Engineer: The target is a bacterial chemotaxis signal transduction protein, with this sequence: MTTPENLQSSAAETADGQSSASYGPAGQSADSSLQAMQSRTLTPAEKKRILKERARKLAQRAETQEKEEESLQIIEFMLAHERYGVDVEYVKEVYPLKDLTAIPCTPSFVLGIINVRGQVFSVVDIRDFFDLPKHEITASFRIIIVKNENMEFGILADSVIGEQKIPLNKIQVDMPSLKGIRSHYVKGVTSERLIIMDVEKLLSDESIIVHEEVGSS

The starting binder is: PTYLEQQYEKVYRDPNINKRYGRTMYIAQYVMEEALANGIEDDDEAWQVVVEAVEELQEYLERKSQ

Here is the predicted structure of the unmutated complex.
């Protein structure tokens, strides 16, 4: 009976580079060469069974290796003496702190606006939003402009460390020690106390992205 | 009322304006785009027009709130 090479067969690549551009059945592939050579006396059914088992083991091994090597690319920055990271896929650019102008009728965590090559961005002081300690703004401060398909704004950072690659298995998503409003906006923490932000939650949060004040005194 | 004050009130009353950025930020972007479109070629000069507009708007809103 046919072993089902059901869903993947037409697009699969073979190990010897008989490429997926050929849509024919994956012929006898050479990537299981040791078993194939040892099967010179085997029946066709036995050969097919052995090849399927080896394919399953290789797929299982690749999946395990992929999980161990999966990583998140982040921009690491300092905020209130703590280390934070944001997924680079949300980062439009890192901009020096200049031309910052306060604007009226915004929540206290809206620091103001900046000009980046003719485009205006709001700048959010997450220290104020999270009730973190605030230090005076210095020339080392940077603005990390983050975006998704619907929203963009700048995040004030005490400094930017740079890009880093963080293995996913080192990010602890269960964070019982991280309390308060901040825990809602965090994906996880590493053992080195790197806090991985959930930037999508920031970009989607109505309390952050709508900067209208209703009545001033 | 000044031209800027009139524009702010139009944005404030427009139910179709995206509230995501707030009214003042919407006006700041509008002023920036107009400054660039009306012959200010230097972004830094256009930005000074925006800064002055924001200061004027702040004064207007303070008077309005009294």
């Amino acid at each position: 009976m046919t072993t089902p090479e059901n869903l993947q067969s037409s697009a699969a690549e073979t190990a010897d580079g008989q490429s997926s551009a050929s849509y024919g059945p994956a012929g006898q592939s050479a990537d299981s060469s040791l078993q194939a050579m040892q099967s010179r006396t085997l029946t066709p059914a036995e050969k097919k069974r052995i090849l399927k088992e080896r394919a399953r083991k290789l797929a299982q091994r690749a999946e395990t290796q992929e999980k161990e090597e999966e990583s998140l690319q982040i921009i690491e920055f300092m905020l209130a003496h703590e280390r934070y990271g944001v997924d680079v896929e949300y980062v439009k650019e890192v901009y020096p702190l200049k031309d910052l102008t306060a604007i009226p009728c915004t929540p206290s965590f809206v620091l103001g606006i900046i000009n980046v090559r003719g485009q205006v961005f709001s700048v959010v002081d997450i220290r104020d939003f999270f009730d973190l300690p605030k230090h005076e703004i210095t020339a080392s401060f940077r603005i990390i402009i983050v975006k998704n398909e619907n929203m963009e704004f700048g995040i004030l950072a005490d400094s930017v460390i740079g890009e880093q690659k963080i293995p996913l298995n080192k990010i602890q998503v269960d964070m019982p020690s991280l309390k308060g409003i901040r825990s809602h906006y965090v994906k996880g923490v590493t053992s080195e106390r790197l806090i991985i932000m959930d930037v999508e939650k920031l970009l989607s949060d109505e309390s952050i992205i709508v900067h209208e004040e209703v009545g001033s005194s | 009322p000044t031209y800027l004050e009139q524009q702010y009130e139009k944005v404030y009353r427009d139910p179709n304006i995206n509230k995501r950025y707030g009214r003042t930020m919407y006006i700041a972007q509008y002023v920036m785009e107009e400054a660039l479109a009306n012959g200010i070629e230097d972004d830094d000069e256009a930005w000074q027009v925006v800064v002055e507009a924001v200061e004027e708007l702040q004064e207007y809103l303070e008077r309005k709130s009294q």

Analyst: All structures and binding effects here are computed, not measured.

Engineer: Should S65→H, near the end of the binder's helix 3, be avoided?

Analyst: Not necessarily; it's predicted to be neutral. S65 only grazes target S216, and histidine finds no lasting partner, so little seems at stake. The starting design stays.

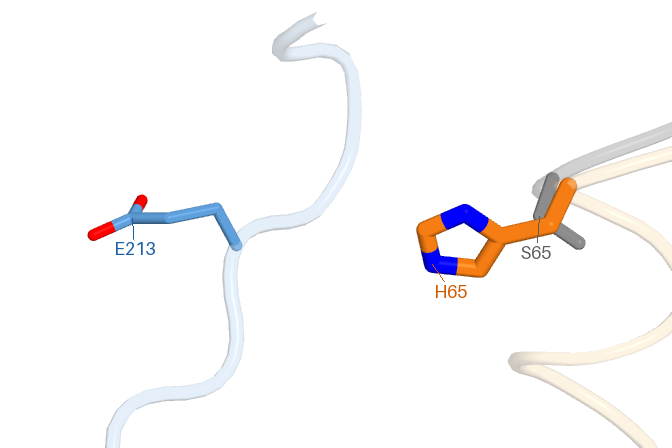
S65→H near target E213, with the old side chain gray, the new one orange and target residues blue. Only one of the repeated predictions is pictured each time, with dashes for its possible hydrogen bonds; the discussion ignores those that don't recur across predictions.

Engineer: How would you characterise D43→R, in helix 3?

Analyst: Predicted binding is impaired. D43 rests against target R117, and with arginine the binder has no reliable placement. Putting a positive charge beside another is a plausible cause.

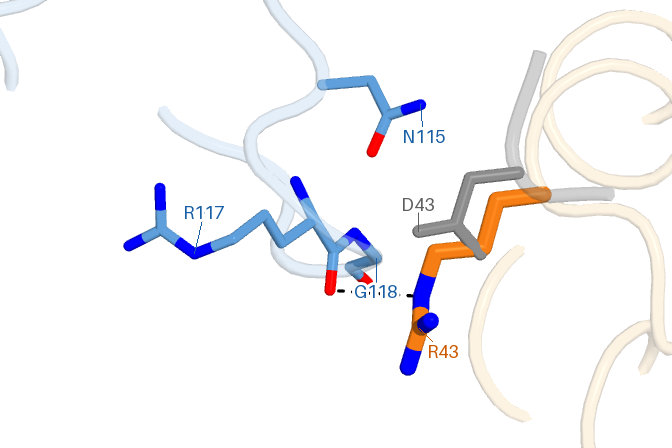
D43→R with target N115, R117 and G118.

Engineer: Is Q29→D, in helix 2, favourable or unfavourable?

Analyst: Neither; it looks neutral in the predictions. Q29 lies against target V120 and hydrogen-bonds to its backbone, while the shorter aspartate hardly reaches it. Binder L36 gains contact with target G118, which may compensate. Q29 stays.

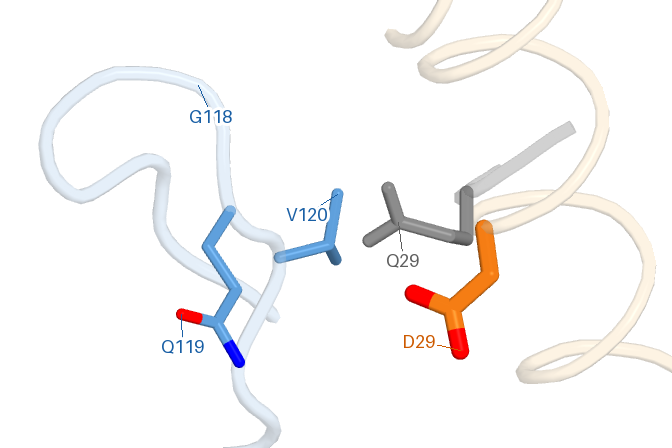
Q29→D with target G118, Q119 and V120.

Engineer: Should S65→G be avoided?

Analyst: Not necessarily; expected binding is about the same. The faint touch on target S216 goes, as does binder R20's contact with target I209. As with histidine, position 65 seems to matter little, and serine remains.

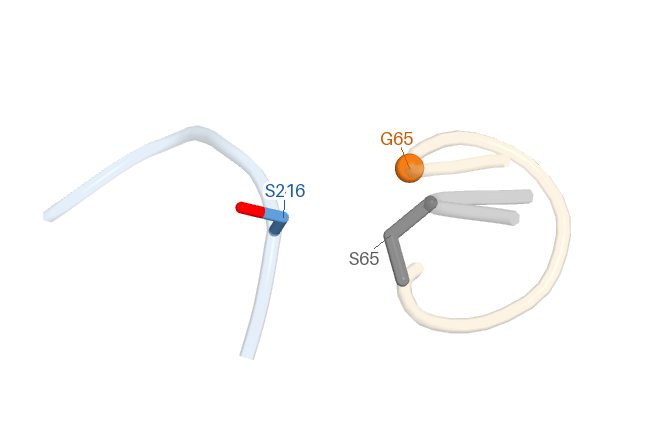
S65→G with target S216.

Engineer: What is the outcome of L61→Y, in helix 3?

Analyst: Weaker predicted binding. L61 sits against P104 and C105 in a target loop, and the tyrosine variant has no dependable pose. A larger ring with a polar tip may not fit where leucine does.

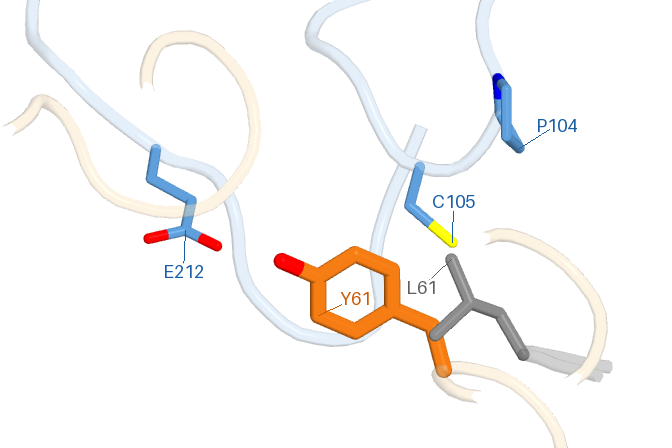
L61→Y with target P104, C105 and E212.

Engineer: Does K19→R, in helix 2, help or hurt?

Analyst: Neither, as modelled. Lysine brushes target I209 and V210; arginine keeps the charge and brushes V210 and H211. The binder shifts without benefit, so the substitution isn't kept.

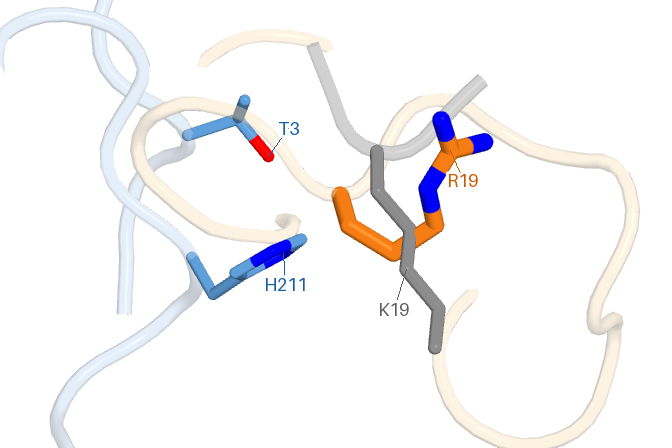
K19→R with target T3 and H211.

Engineer: Should M32→D, in helix 2, be avoided?

Analyst: Yes, predicted binding drops sharply. M32 lies across target G118 and V120, and with aspartate no convincing complex emerges. A short, charged side chain is probably a poor cover for that nonpolar patch.

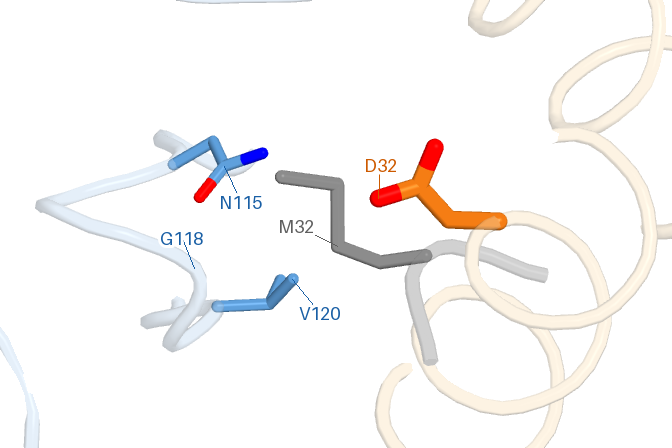
M32→D with target N115, G118 and V120.

Engineer: How would you characterise K19→Y?

Analyst: Computed binding is essentially unchanged. Tyrosine trades lysine's light touch on target I209 and V210 for one on V210 and H211, and binder R20 loses target I209. Position 19 appears peripheral here. The starting design is still the best design so far.

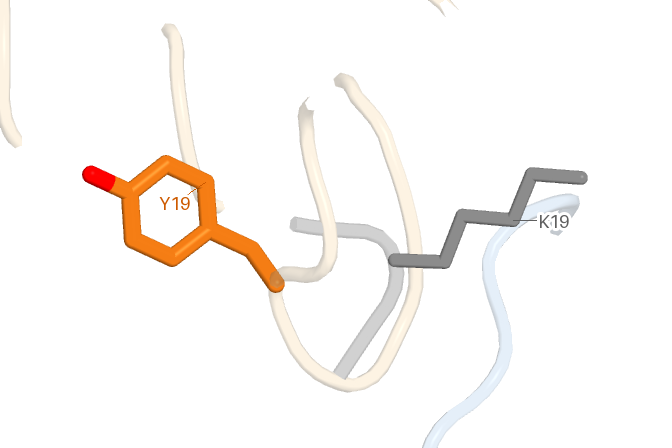
K19→Y, with no target residue near enough to draw.

Engineer: Is W47→F, in helix 3, favourable or unfavourable?

Analyst: Favourable in the predictions, making this the best design so far. Phenylalanine covers the same target strand residues as tryptophan: I113, I114, N115 and V120. Elsewhere, binder N18 hydrogen-bonds to the backbone of target N150, binder D43's backbone bonds to target N115, and binder L36 meets target G118. Binder T24 and L61 lose target I103 and P104, respectively. The smaller ring may let the helices settle better while preserving the hydrophobic contact.

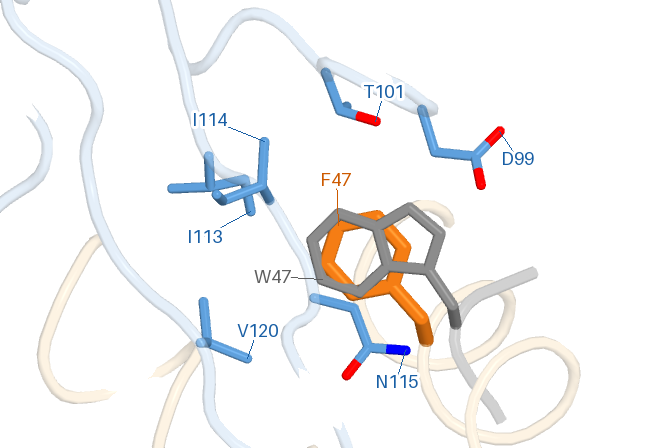
W47→F with target D99, T101, I113, I114, N115 and V120.

Engineer: With F47 in place, should M32→E be avoided?

Analyst: Yes, expected binding falls steeply. Methionine's contact with target G118 and V120 gives way to an uncertain pose. Glutamate reaches farther than aspartate, so extra length doesn't appear to rescue an acid here.

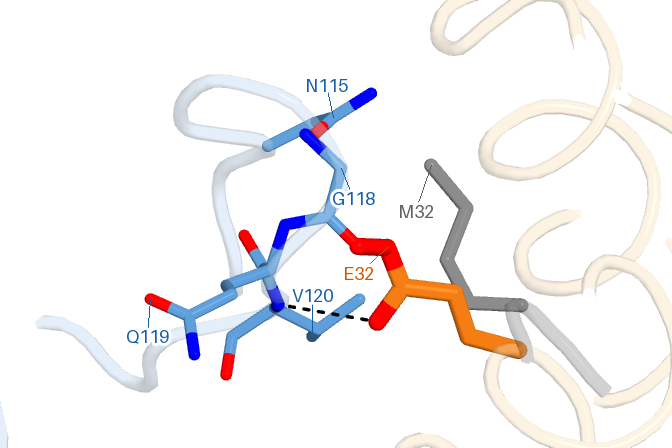
M32→E with target N115, G118, Q119 and V120.

Engineer: What is the outcome of Y21→E, in helix 2?

Analyst: Impaired binding is predicted. Y21 leans on target M151 and E152 and hydrogen-bonds to the E152 backbone; glutamate retains only M151. Binder N18 loses its hydrogen bond, and binder L36 and V54 lose target G118 and P104. New contacts from binder M25 and L61 to target I103 and P104 don't make up for it. Losing the ring and placing an acid near target E152 could both contribute.

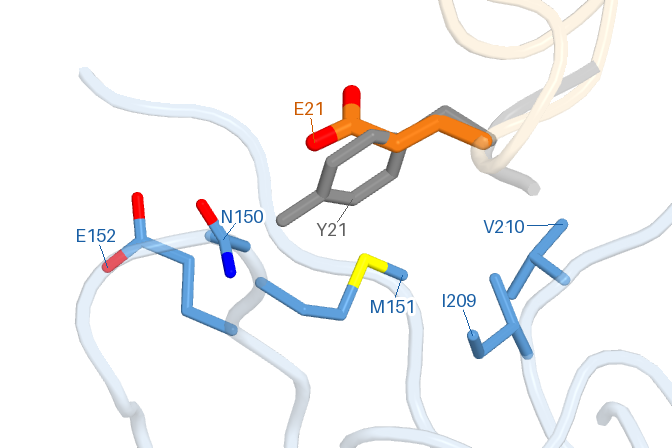
Y21→E with target N150, M151, E152, I209 and V210.

Engineer: Does M32→Y help or hurt?

Analyst: It hurts predicted binding badly. No trustworthy arrangement replaces methionine's fit against target G118 and V120. Tyrosine is uncharged, so charge can't be the whole story; its rigid ring may be too bulky.

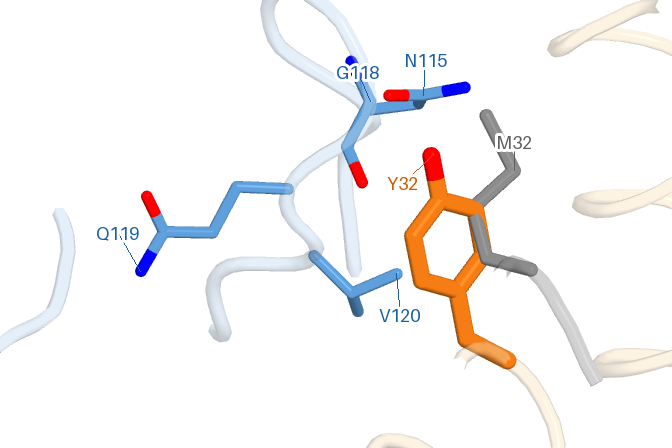
M32→Y with target N115, G118, Q119 and V120.

Engineer: Should M32→L be avoided?

Analyst: Yes, computed binding is again far worse, with the binder's position unresolved. Even a nonpolar side chain of similar size can't stand in at target G118 and V120. Taken together, the substitutions suggest this spot needs methionine's slender, flexible, unbranched shape as well as its hydrophobicity.

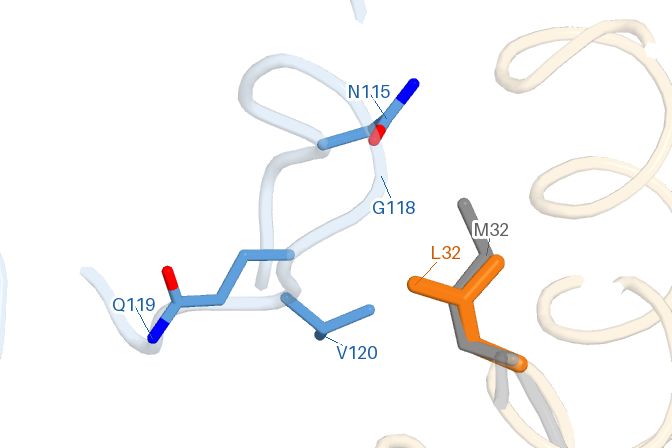
M32→L with target N115, G118, Q119 and V120.

Engineer: How would you characterise L36→D, in helix 2?

Analyst: Predicted binding is greatly impaired. L36 touches target G118 in the best design so far, and the aspartate variant lacks a credible pose. A charge may be costly against that glycine, and aspartate also tends to destabilise helices.

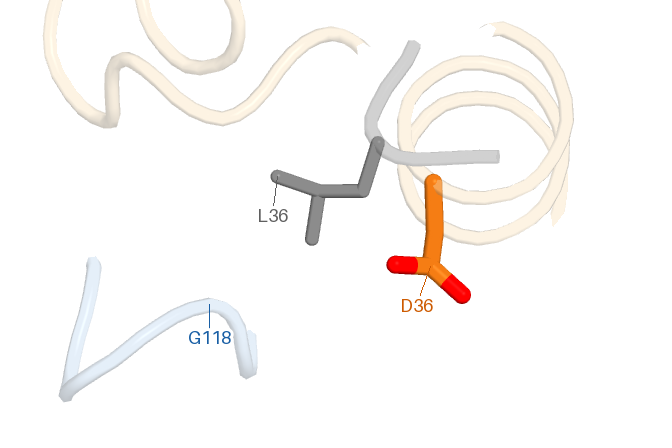
L36→D with target G118.

Engineer: Is N18→H, in helix 2, favourable or unfavourable?

Analyst: Strongly favourable for predicted binding, and it's kept. Asparagine hydrogen-bonds to the backbone of target N150, whereas histidine bonds to the backbone of target S207 and rests against that residue. The binder shifts, bringing its I17 onto target C105, T106 and P107. Binder Y21 gives up target M151 and E152, and binder T24 leaves target P104. The gain probably reflects this whole reseating, with histidine offering both a hydrogen bond and a flat packing surface.

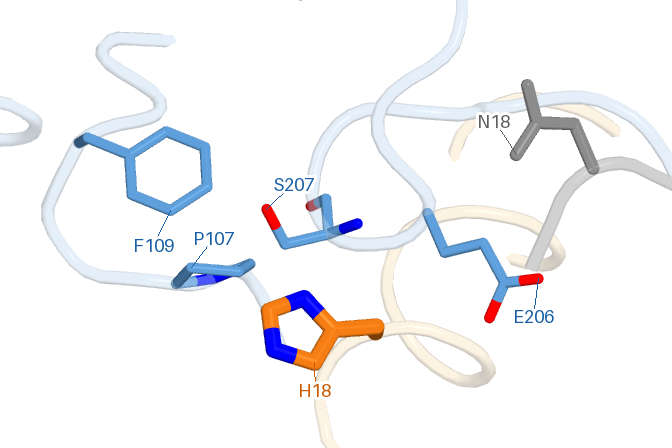
N18→H with target P107, F109, E206 and S207.

Engineer: Which design is best overall?

Analyst: The one carrying W47→F and N18→H, which has a confidently modelled interface and far better predicted binding than the start: PTYLEQQYEKVYRDPNIHKRYGRTMYIAQYVMEEALANGIEDDDEAFQVVVEAVEELQEYLERKSQ

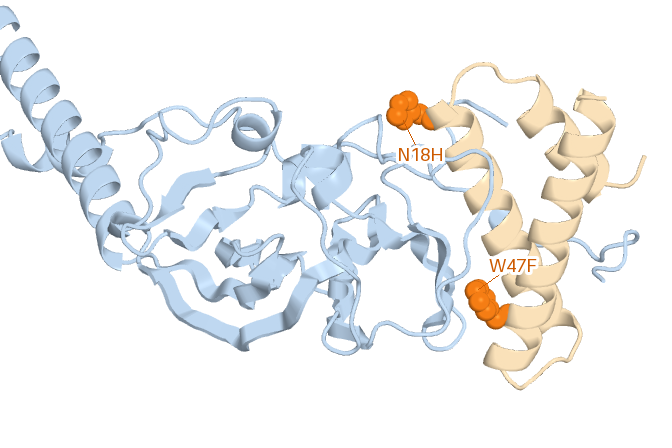
The final complex, with the target pale blue, the binder pale orange and side chains that differ from the start as orange spheres.

Engineer: What does this target want from a binder?

Analyst: The predictions favour nonpolar cover for its strands: phenylalanine over tryptophan at binder position 47, against target I113 to N115 and V120, and methionine at 32, against target G118 and V120. The target's I103 to P107 loop takes further packing from binder I17, Y21, T24, V54, L57 and L61, though most of those are untested. Binder Y21 also hydrogen-bonds to target C105 and S122 in the final pose.

Around that core, they favour histidine at binder position 18, by target S207, and aspartate over arginine at 43, by target R117. Binder positions 19, 29 and 65 tolerate the substitutions tried, although those precede the final pose, where binder K19 forms a salt bridge with target E213. The predictions argue against acids at binder positions 21, 32 and 36, tyrosine at 32 or 61, and even leucine at 32.